# Editing a nanobody against an ASCH domain-containing protein

The target, an ASCH domain-containing protein from Enterobacterales: MKEILISIKPKYISQILKGNKTIELRKKVGRFFMPNAEIYLYSSSPVKALVAKARIKDVEKVTLKDLNERKADILKAACISEDDFDVYYNGCDSSYLIYLEGVVLFERPLSLAELRHYGFTPPQSFCYLDNELHSFLVAEGLI

The starting binder, a 113-residue nanobody: QVQLQESGGGLVQPGGSLRLSCAASGTDFSTTFMGWYRQAPGKERELVASILPDGIAKYAESVEGRFTISRDNVKNTLYLQMNSLKPEDTAMYYCRDESSGSWGQGTQVTVSS

Here is the predicted structure of the unmutated complex.
Amino acid sequence: MKEILISIKPKYISQILKGNKTIELRKKVGRFFMPNAEIYLYSSSPVKALVAKARIKDVEKVTLKDLNERKADILKAACISEDDFDVYYNGCDSSYLIYLEGVVLFERPLSLAELRHYGFTPPQSFCYLDNELHSFLVAEGLI
Amino acid sequence: QVQLQESGGGLVQPGGSLRLSCAASGTDFSTTFMGWYRQAPGKERELVASILPDGIAKYAESVEGRFTISRDNVKNTLYLQMNSLKPEDTAMYYCRDESSGSWGQGTQVTVSS
Repeated sequence: MKEILISIKPKYISQILKGNKTIELRKKVGRFFMPNAEIYLYSSSPVKALVAKARIKDVEKVTLKDLNERKADILKAACISEDDFDVYYNGCDSSYLIYLEGVVLFERPLSLAELRHYGFTPPQSFCYLDNELHSFLVAEGLI
Repeated sequence: QVQLQESGGGLVQPGGSLRLSCAASGTDFSTTFMGWYRQAPGKERELVASILPDGIAKYAESVEGRFTISRDNVKNTLYLQMNSLKPEDTAMYYCRDESSGSWGQGTQVTVSS
């Protein structure tokens, strides 16, 4: 099972850490987005840091029709405004709901500057954790 | 260039309190994450607490419940409120800008009866 690193805007990272945001919305996911997968949360610009880990509880593929029927609940659980939701899904016919659980804030965040020493480049959406970065996280006692 | 200036250290009796301050300049403080570290004589420097830009904090087990890290993004200042101080808290305390890796010069805290 491959470990996932996902890039998320700082305001949504904050909502995940507070326990308010339990669903991450994506138009596309990778092959290894599955229940019990470990997922590492990278807070994008301007924070630029790996801050936490979580576990995927479930991944649900839904149609745009399902999204619109469940919109109010999804907006609340994903902590996204209706305007941002509408902009994101304009012209889409399906989506993935990634249910998150077991969120653990790292003892200290790891800056992009530190991560680059281990060959890390911030993904646009997500990447899989490579061996070098995994070894670094173990050595730091973070996993 | 990032500059960090700690203050508020001193001598205090066991059970006492101190509040440390760290004034930051040369950085966009509202987007940085910060930490307090300490180093006792003959020991390695250790993380005491860290704080994200939005105020979410994490503490070392040895200080949890007694210390509170906070930040004022208007004044560009990081704080450490230390309550119920113990002799083992005696150390030089450093603030760190975790985003840049920059350190302050430190402020001494001595807890002695």

The site combines a target helix carrying S14, L17 and K18, a loop and strand running from P46 to V51, and a loop from L105 to S111. At the start, the binder's CDR1 sets T31 against target P46 and F33 against target A49, P109 and S111. In CDR2, binder D54 and I56 meet the helix, while S50 and K58 meet target E107. Residues are numbered sequentially along each chain, not by an antibody scheme.

All structures and binding effects here are computed, not measured. Each mutant is made from the current lead, the best design so far, and compared with it.

## CDR2, between the helix and the E107 loop

Q: How would you characterise the impact of K58Y on the bound state?

A: It is predicted to be strongly destabilised. Binder K58 lies against target E107, a flexible, positive side chain beside an acidic one. With tyrosine, the nanobody cannot be placed reliably, so its new contacts are unknown. Losing the charge match is a plausible cause. The starting design remains the current lead.

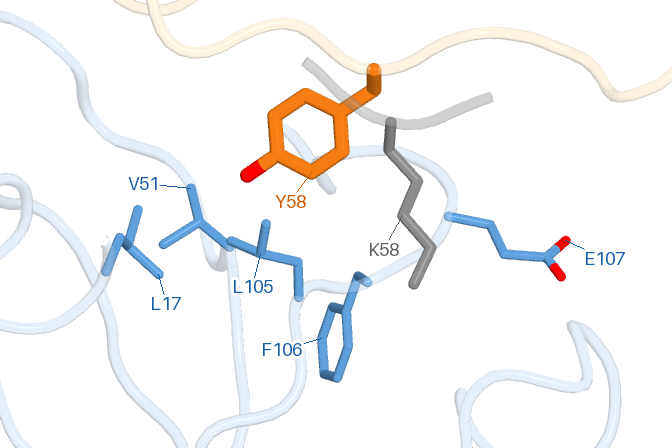
K58Y is shown with the old side chain in gray, the new one in orange, and target residues including L105, F106 and E107 in blue. Each close-up shows one of several predicted models, with close polar atoms joined by dashes; the text goes by what most predictions agree on, which may be fewer bonds.

Q: Rate L52Y as positive, negative, or null for affinity.

A: Negative, by prediction, so the edit is dropped. Binder L52 only grazes target L17, V51, L105 and P109. That hydrophobic neighbourhood might seem to invite a larger residue, but the mutant has no dependable modelled position. A rigid ring with a polar tip may not fit the space.

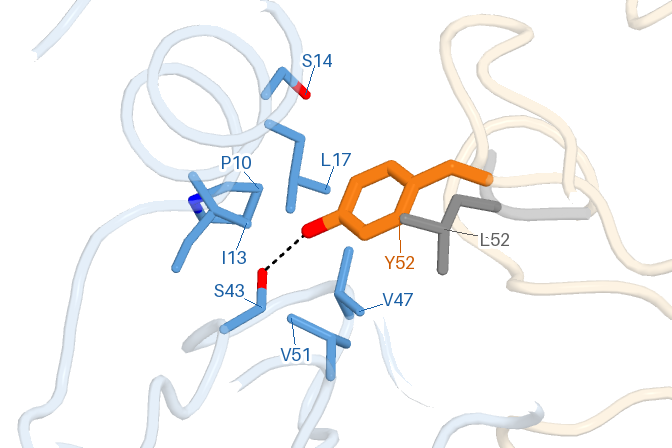
L52Y is shown with target residues including S14, L17, V47 and V51.

Q: Does D54K hurt the nanobody's binding?

A: Yes, predicted binding suffers badly, and D54 stays. The binder's aspartate hydrogen-bonds to target S14, whereas the lysine mutant yields no trustworthy complex. Target K18 sits one helical turn from S14, so repulsion between positive charges is a reasonable inference.

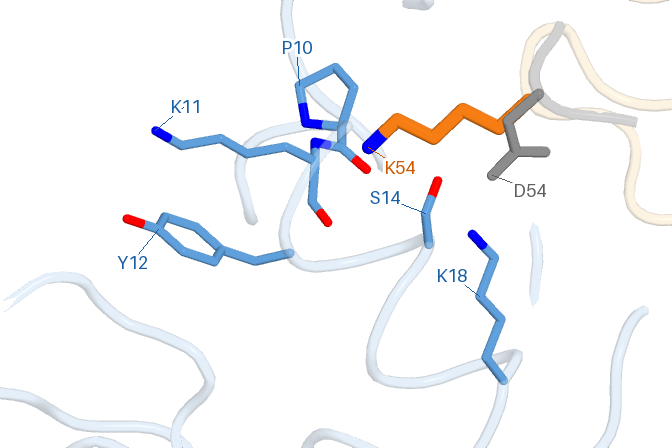
D54K is laid onto the earlier design's pose, with target residues including K11, S14 and K18.

## CDR1 and its neighbours around the target's prolines

Q: Predict the consequence of F33L for target engagement.

A: Stronger engagement is expected, and this mutant becomes the current lead. Binder L33 rests against target A49, P109 and S111, just as the phenylalanine does, so the contacts alone do not explain the gain. A smaller aliphatic side chain may settle more easily on this surface.

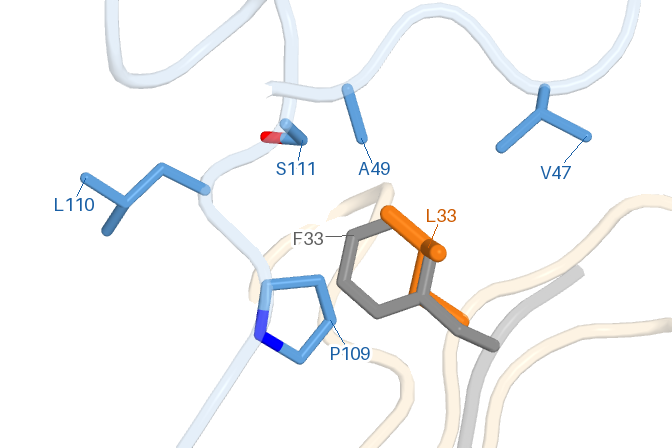
F33L is shown near target V47, A49, P109 and S111.

Q: What does L33Y/E98F do to the bound state?

A: The modelled bound state is greatly destabilised, and neither edit is kept. Binder Y33 retains target P109 but exchanges A49 and S111 for V51. In CDR3, E98 has a backbone hydrogen bond to target S111, while F98 instead leans on R108 and P109. Binder L52 also shifts from target P109 to L105. The two rings may crowd the area around P109, but their effects cannot be separated.

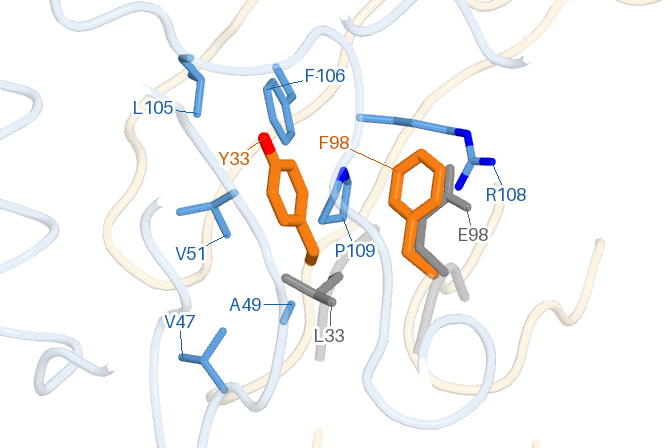
L33Y/E98F is shown with target residues including V51, R108 and P109.

Q: Is T31D/L52I positive, negative, or null for affinity?

A: Strongly negative in the prediction, so the current lead stands. Before the edits, binder T31 touches target P46 and binder L52 touches P109. Afterwards, the nanobody's placement is too uncertain to read. A charge beside a proline ring could be costly, as could moving the branch point of residue 52, and either or both may be responsible.

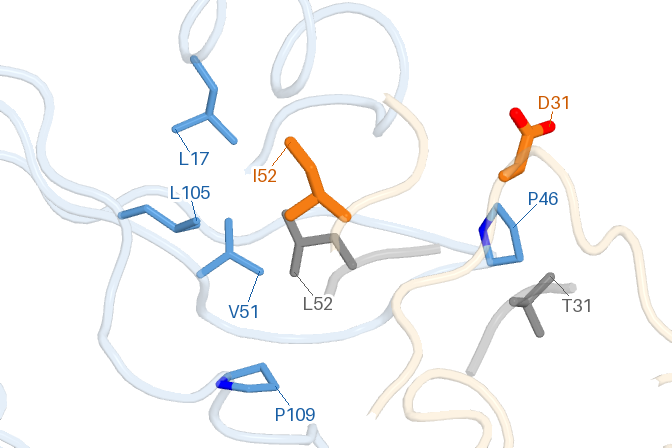
T31D/L52I is shown with target residues including P46, V51 and P109.

## The backbone of the E107 loop

Q: Does S50W hurt binding?

A: No, it is predicted to help greatly, and the mutant becomes the current lead. Binder S50, in CDR2, hydrogen-bonds to the backbone of target E107 and touches R108. W50 spreads across target V51, L105, R108 and P109 and hydrogen-bonds to the backbone of both F106 and E107. Tryptophan offers a broad nonpolar face together with a hydrogen-bond donor, which probably suits a hydrophobic patch edged by exposed backbone.

The surroundings adjust too. Binder K58 gains a salt bridge with target E107, binder L33 trades target S111 for V47, and binder E98 reaches target P109. Binder L47 and L52 let go of target E107 and P109, respectively.

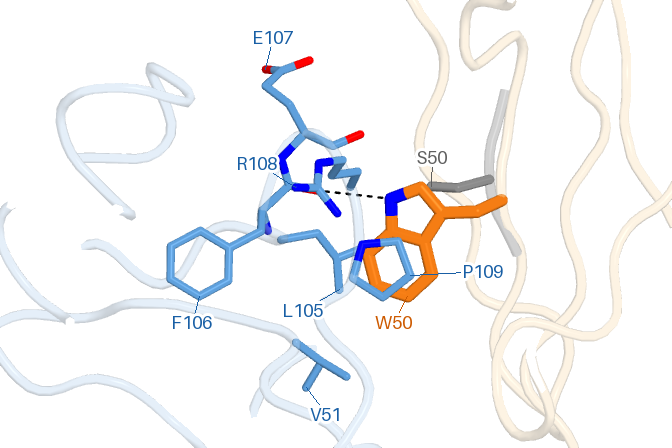
S50W is shown with target V51 and the stretch from L105 to P109.

## The helix at S14 and K18

Q: What consequence do you predict from D54W/I56V for target engagement?

A: Much weaker engagement is expected, and both edits are dropped. In the current lead, binder D54 has a hydrogen bond to target S14 and a salt bridge with K18, while binder I56 lies along S14, L17 and K18. In the mutant, W54 touches target P10 instead, and the shorter V56 keeps only L17. Polar pairing and nonpolar cover on the helix shrink together, so this mutant alone cannot apportion the loss.

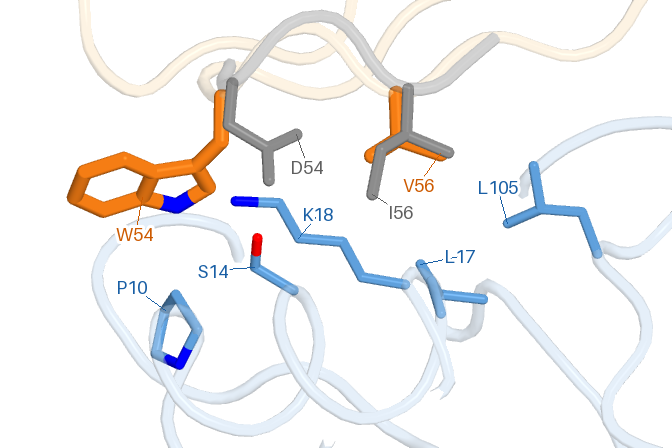
D54W/I56V is shown near target P10, S14, L17 and K18.

Q: How would you describe the impact of D54T on the bound state?

A: It is computed to be destabilised, so D54 stays. Binder T54 still hydrogen-bonds to target S14 and also sits against it, but a neutral side chain cannot keep the salt bridge with K18. This suggests that aspartate contributes through its charge as well as its hydrogen bond.

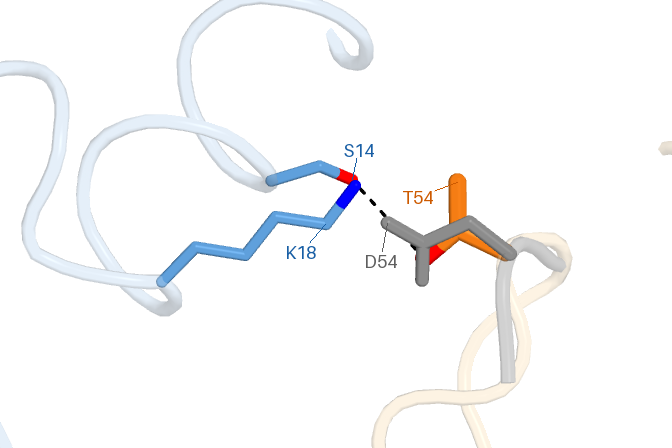
D54T is shown beside target S14 and K18.

Q: Rate D54W on its own as positive, negative, or null for affinity.

A: Negative, as modelled, and the current lead is unchanged. Binder W54 covers target P10, I13 and S14 and hydrogen-bonds to S14, yet the added surface apparently fails to repay the lost salt bridge with K18. The setback is smaller than for D54W/I56V, which suggests that shortening binder I56 has its own cost, at least alongside W54.

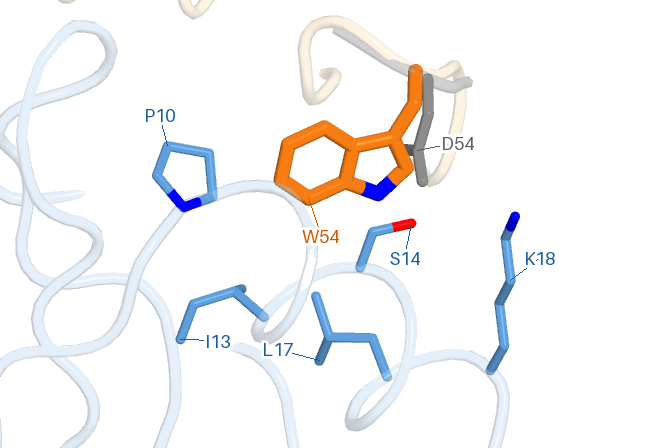
D54W is shown near target P10, I13, S14 and K18.

## The rim of the interface

Q: Does S99F hurt the nanobody's binding?

A: No, predicted binding is essentially unchanged, and the edit is not carried forward. Binder S99, in CDR3, only brushes target V47 and S111, while F99 lies against target K48. A ring resting on a flexible lysine at the edge of the site may bury too little to matter.

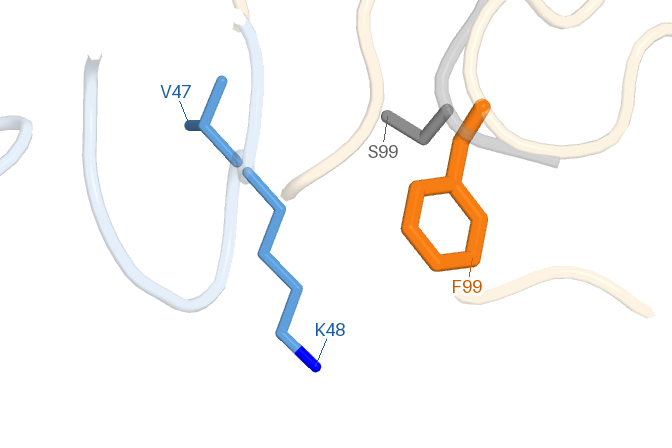
S99F is shown beside target V47 and K48.

Q: Predict the consequence of A57M for target engagement.

A: Weaker engagement is expected, so A57 stays. Both alanine and methionine at this CDR2 position make only glancing contact with target L105, which leaves the result unexplained. The longer side chain might disturb the binder's own loop between I56 and K58.

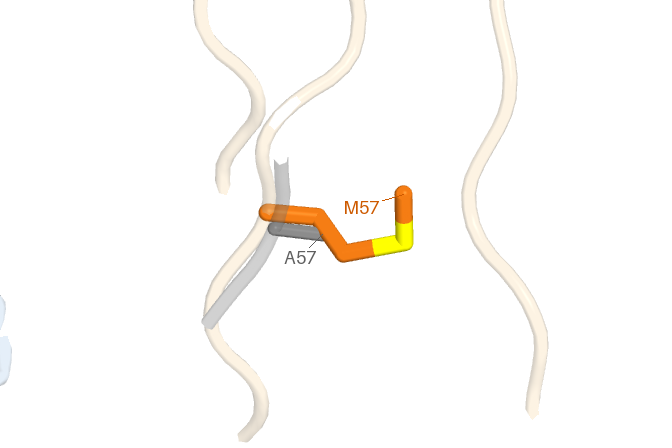
A57M is shown with no target residue close enough to be drawn.

## Across the CDR1 and CDR2 face

Q: How would you characterise the impact of L33I/Y59E on the bound state?

A: It is predicted to be stabilised, and both edits join the current lead. Binder I33 touches target V47 and P109, as L33 does. In CDR2, Y59 skims target E107, while E59 has no lasting contact with the target. Next door, binder K58 gains contact with target F106. The benefit could come from isoleucine's shape, an indirect effect of E59, or both.

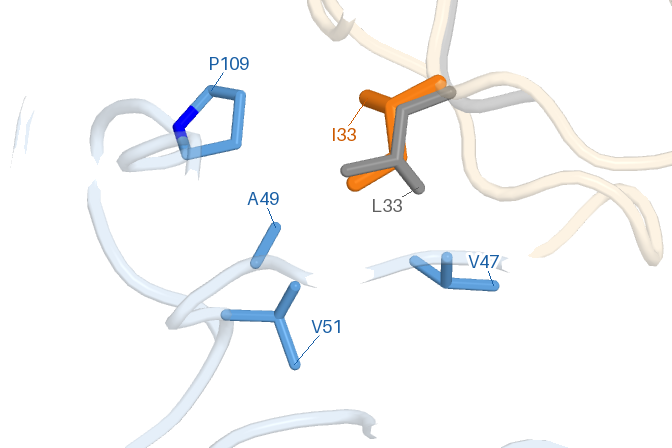
L33I is shown with target V47, A49, V51 and P109.

Q: Would you rate K58D as positive, negative, or null for affinity?

A: Strongly negative, by prediction, and K58 is retained. The binder's lysine stretches along target L105, F106 and E107 and forms a salt bridge with E107. The short aspartate hardly reaches these residues and brings a like charge toward E107. A new contact between binder W50 and target E107 does not compensate. Together with K58Y, this points to a need for both reach and positive charge.

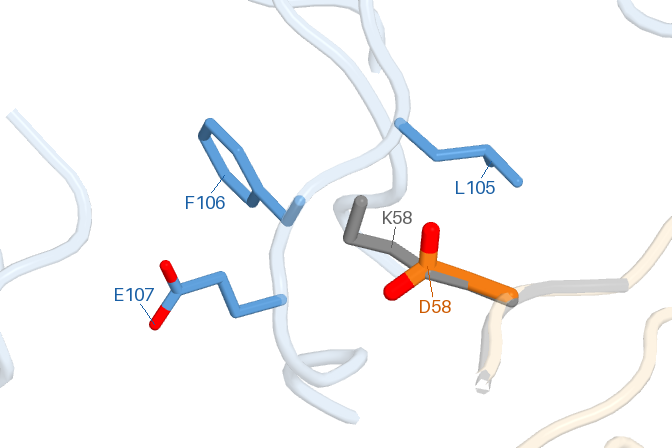
K58D is shown beside target L105, F106 and E107.

Q: Does D54I hurt binding?

A: Yes, it lowers predicted binding, and the edit is dropped. Binder I54 touches target S14 but cannot make the aspartate's hydrogen bond, and binder I56 loses its own contact with S14. D54 shows no salt bridge with target K18 in this lead, although a looser attraction may remain. Across the edits at 54, a small, negative hydrogen-bond acceptor seems the best match for the helix.

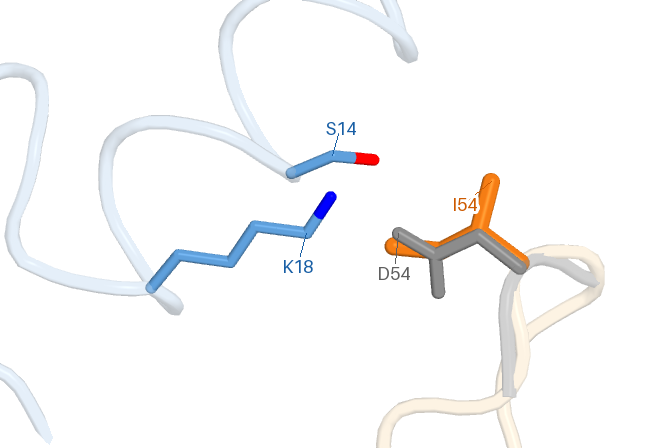
D54I is shown beside target S14 and K18.

Q: Predict what I33G means for target engagement.

A: Far weaker engagement is expected, so I33 stays. Glycine has no side chain to fill the space against target V47 and P109, and it makes no stable contact. Binder L52 also loses target V51, and binder K58 loses F106. Binder W50 gains contact with target E107 and binder S99 gains a hydrogen bond to the backbone of V47, but these apparently cannot make up for the missing hydrophobic bulk.

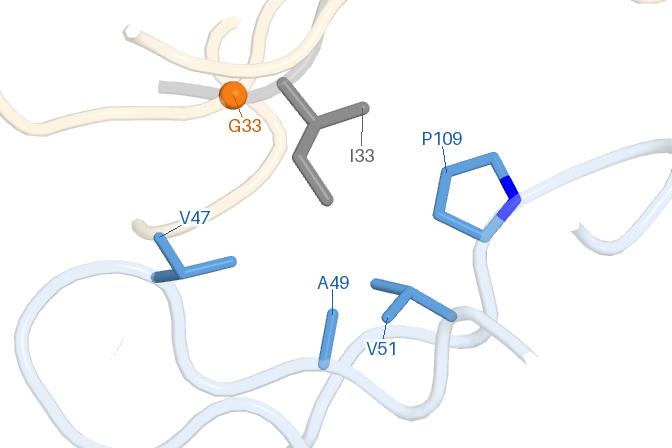
I33G is shown with target V47, A49, V51 and P109.

Q: What is the impact of I33V on the bound state?

A: The modelled bound state is about as stable as before, and the current lead keeps I33. Binder V33, one carbon smaller, loses target V47 but still rests on P109. Set beside the glycine result, this suggests that a compact branched side chain on P109 matters more than reaching V47.

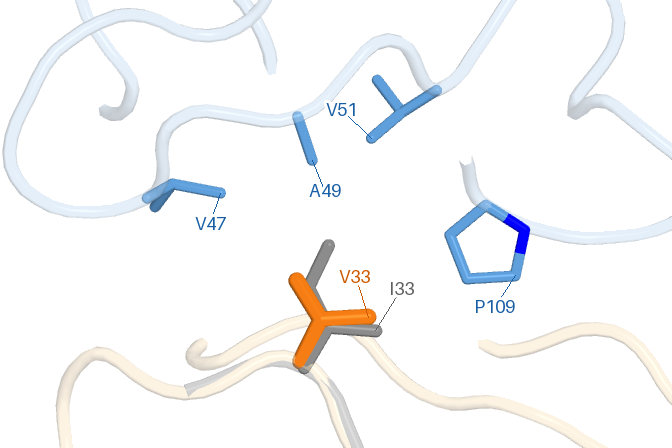
I33V is shown with target V47, A49, V51 and P109.

## The whole interface

The best design overall carries F33I/S50W/Y59E relative to the start. It is predicted to bind far better than the starting nanobody, and its interface is modelled with confidence.

Its sequence: QVQLQESGGGLVQPGGSLRLSCAASGTDFSTTIMGWYRQAPGKERELVAWILPDGIAKEAESVEGRFTISRDNVKNTLYLQMNSLKPEDTAMYYCRDESSGSWGQGTQVTVSS

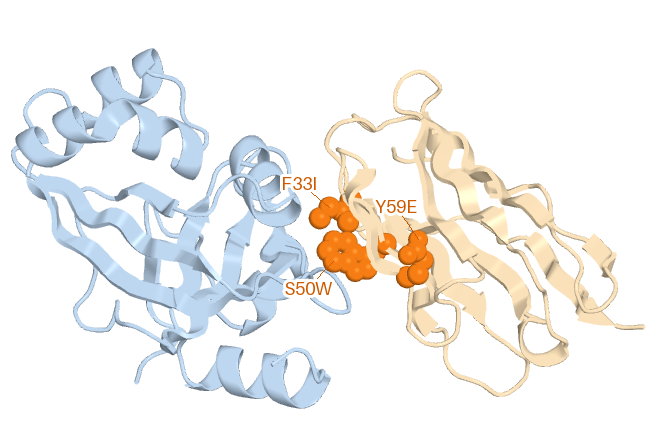
The final complex is shown with the target in pale blue, the binder in pale orange, and the side chains that differ from the start as orange spheres.

The predictions favor a hydrophobic centre with matched polar residues on either side. At the centre, binder W50 covers target V51, L105, R108 and P109 while hydrogen-bonding to the loop backbone. Beside it, binder position 33 does best with a branched aliphatic side chain on target P109, such as isoleucine, valine or leucine. Phenylalanine does less well, and glycine does poorly.

On one flank, the predictions favor the long, positive binder K58 against target E107. On the other, they favor the small, acidic D54 near target S14 and K18, with binder I56 lying along the helix. Binder T31, L47, L52, P53 and E98 complete the surface against target P46, R108, V51, V47 and P109, respectively.

The predictions argue against replacing D54 with a neutral or positive residue, replacing K58 with an aromatic or acidic one, and adding bulk at binder positions 52 or 57. Extra contact is not enough by itself, as W54 and F99 show. A large ring is favored at position 50, where it appears to match both the target's nonpolar surface and its backbone.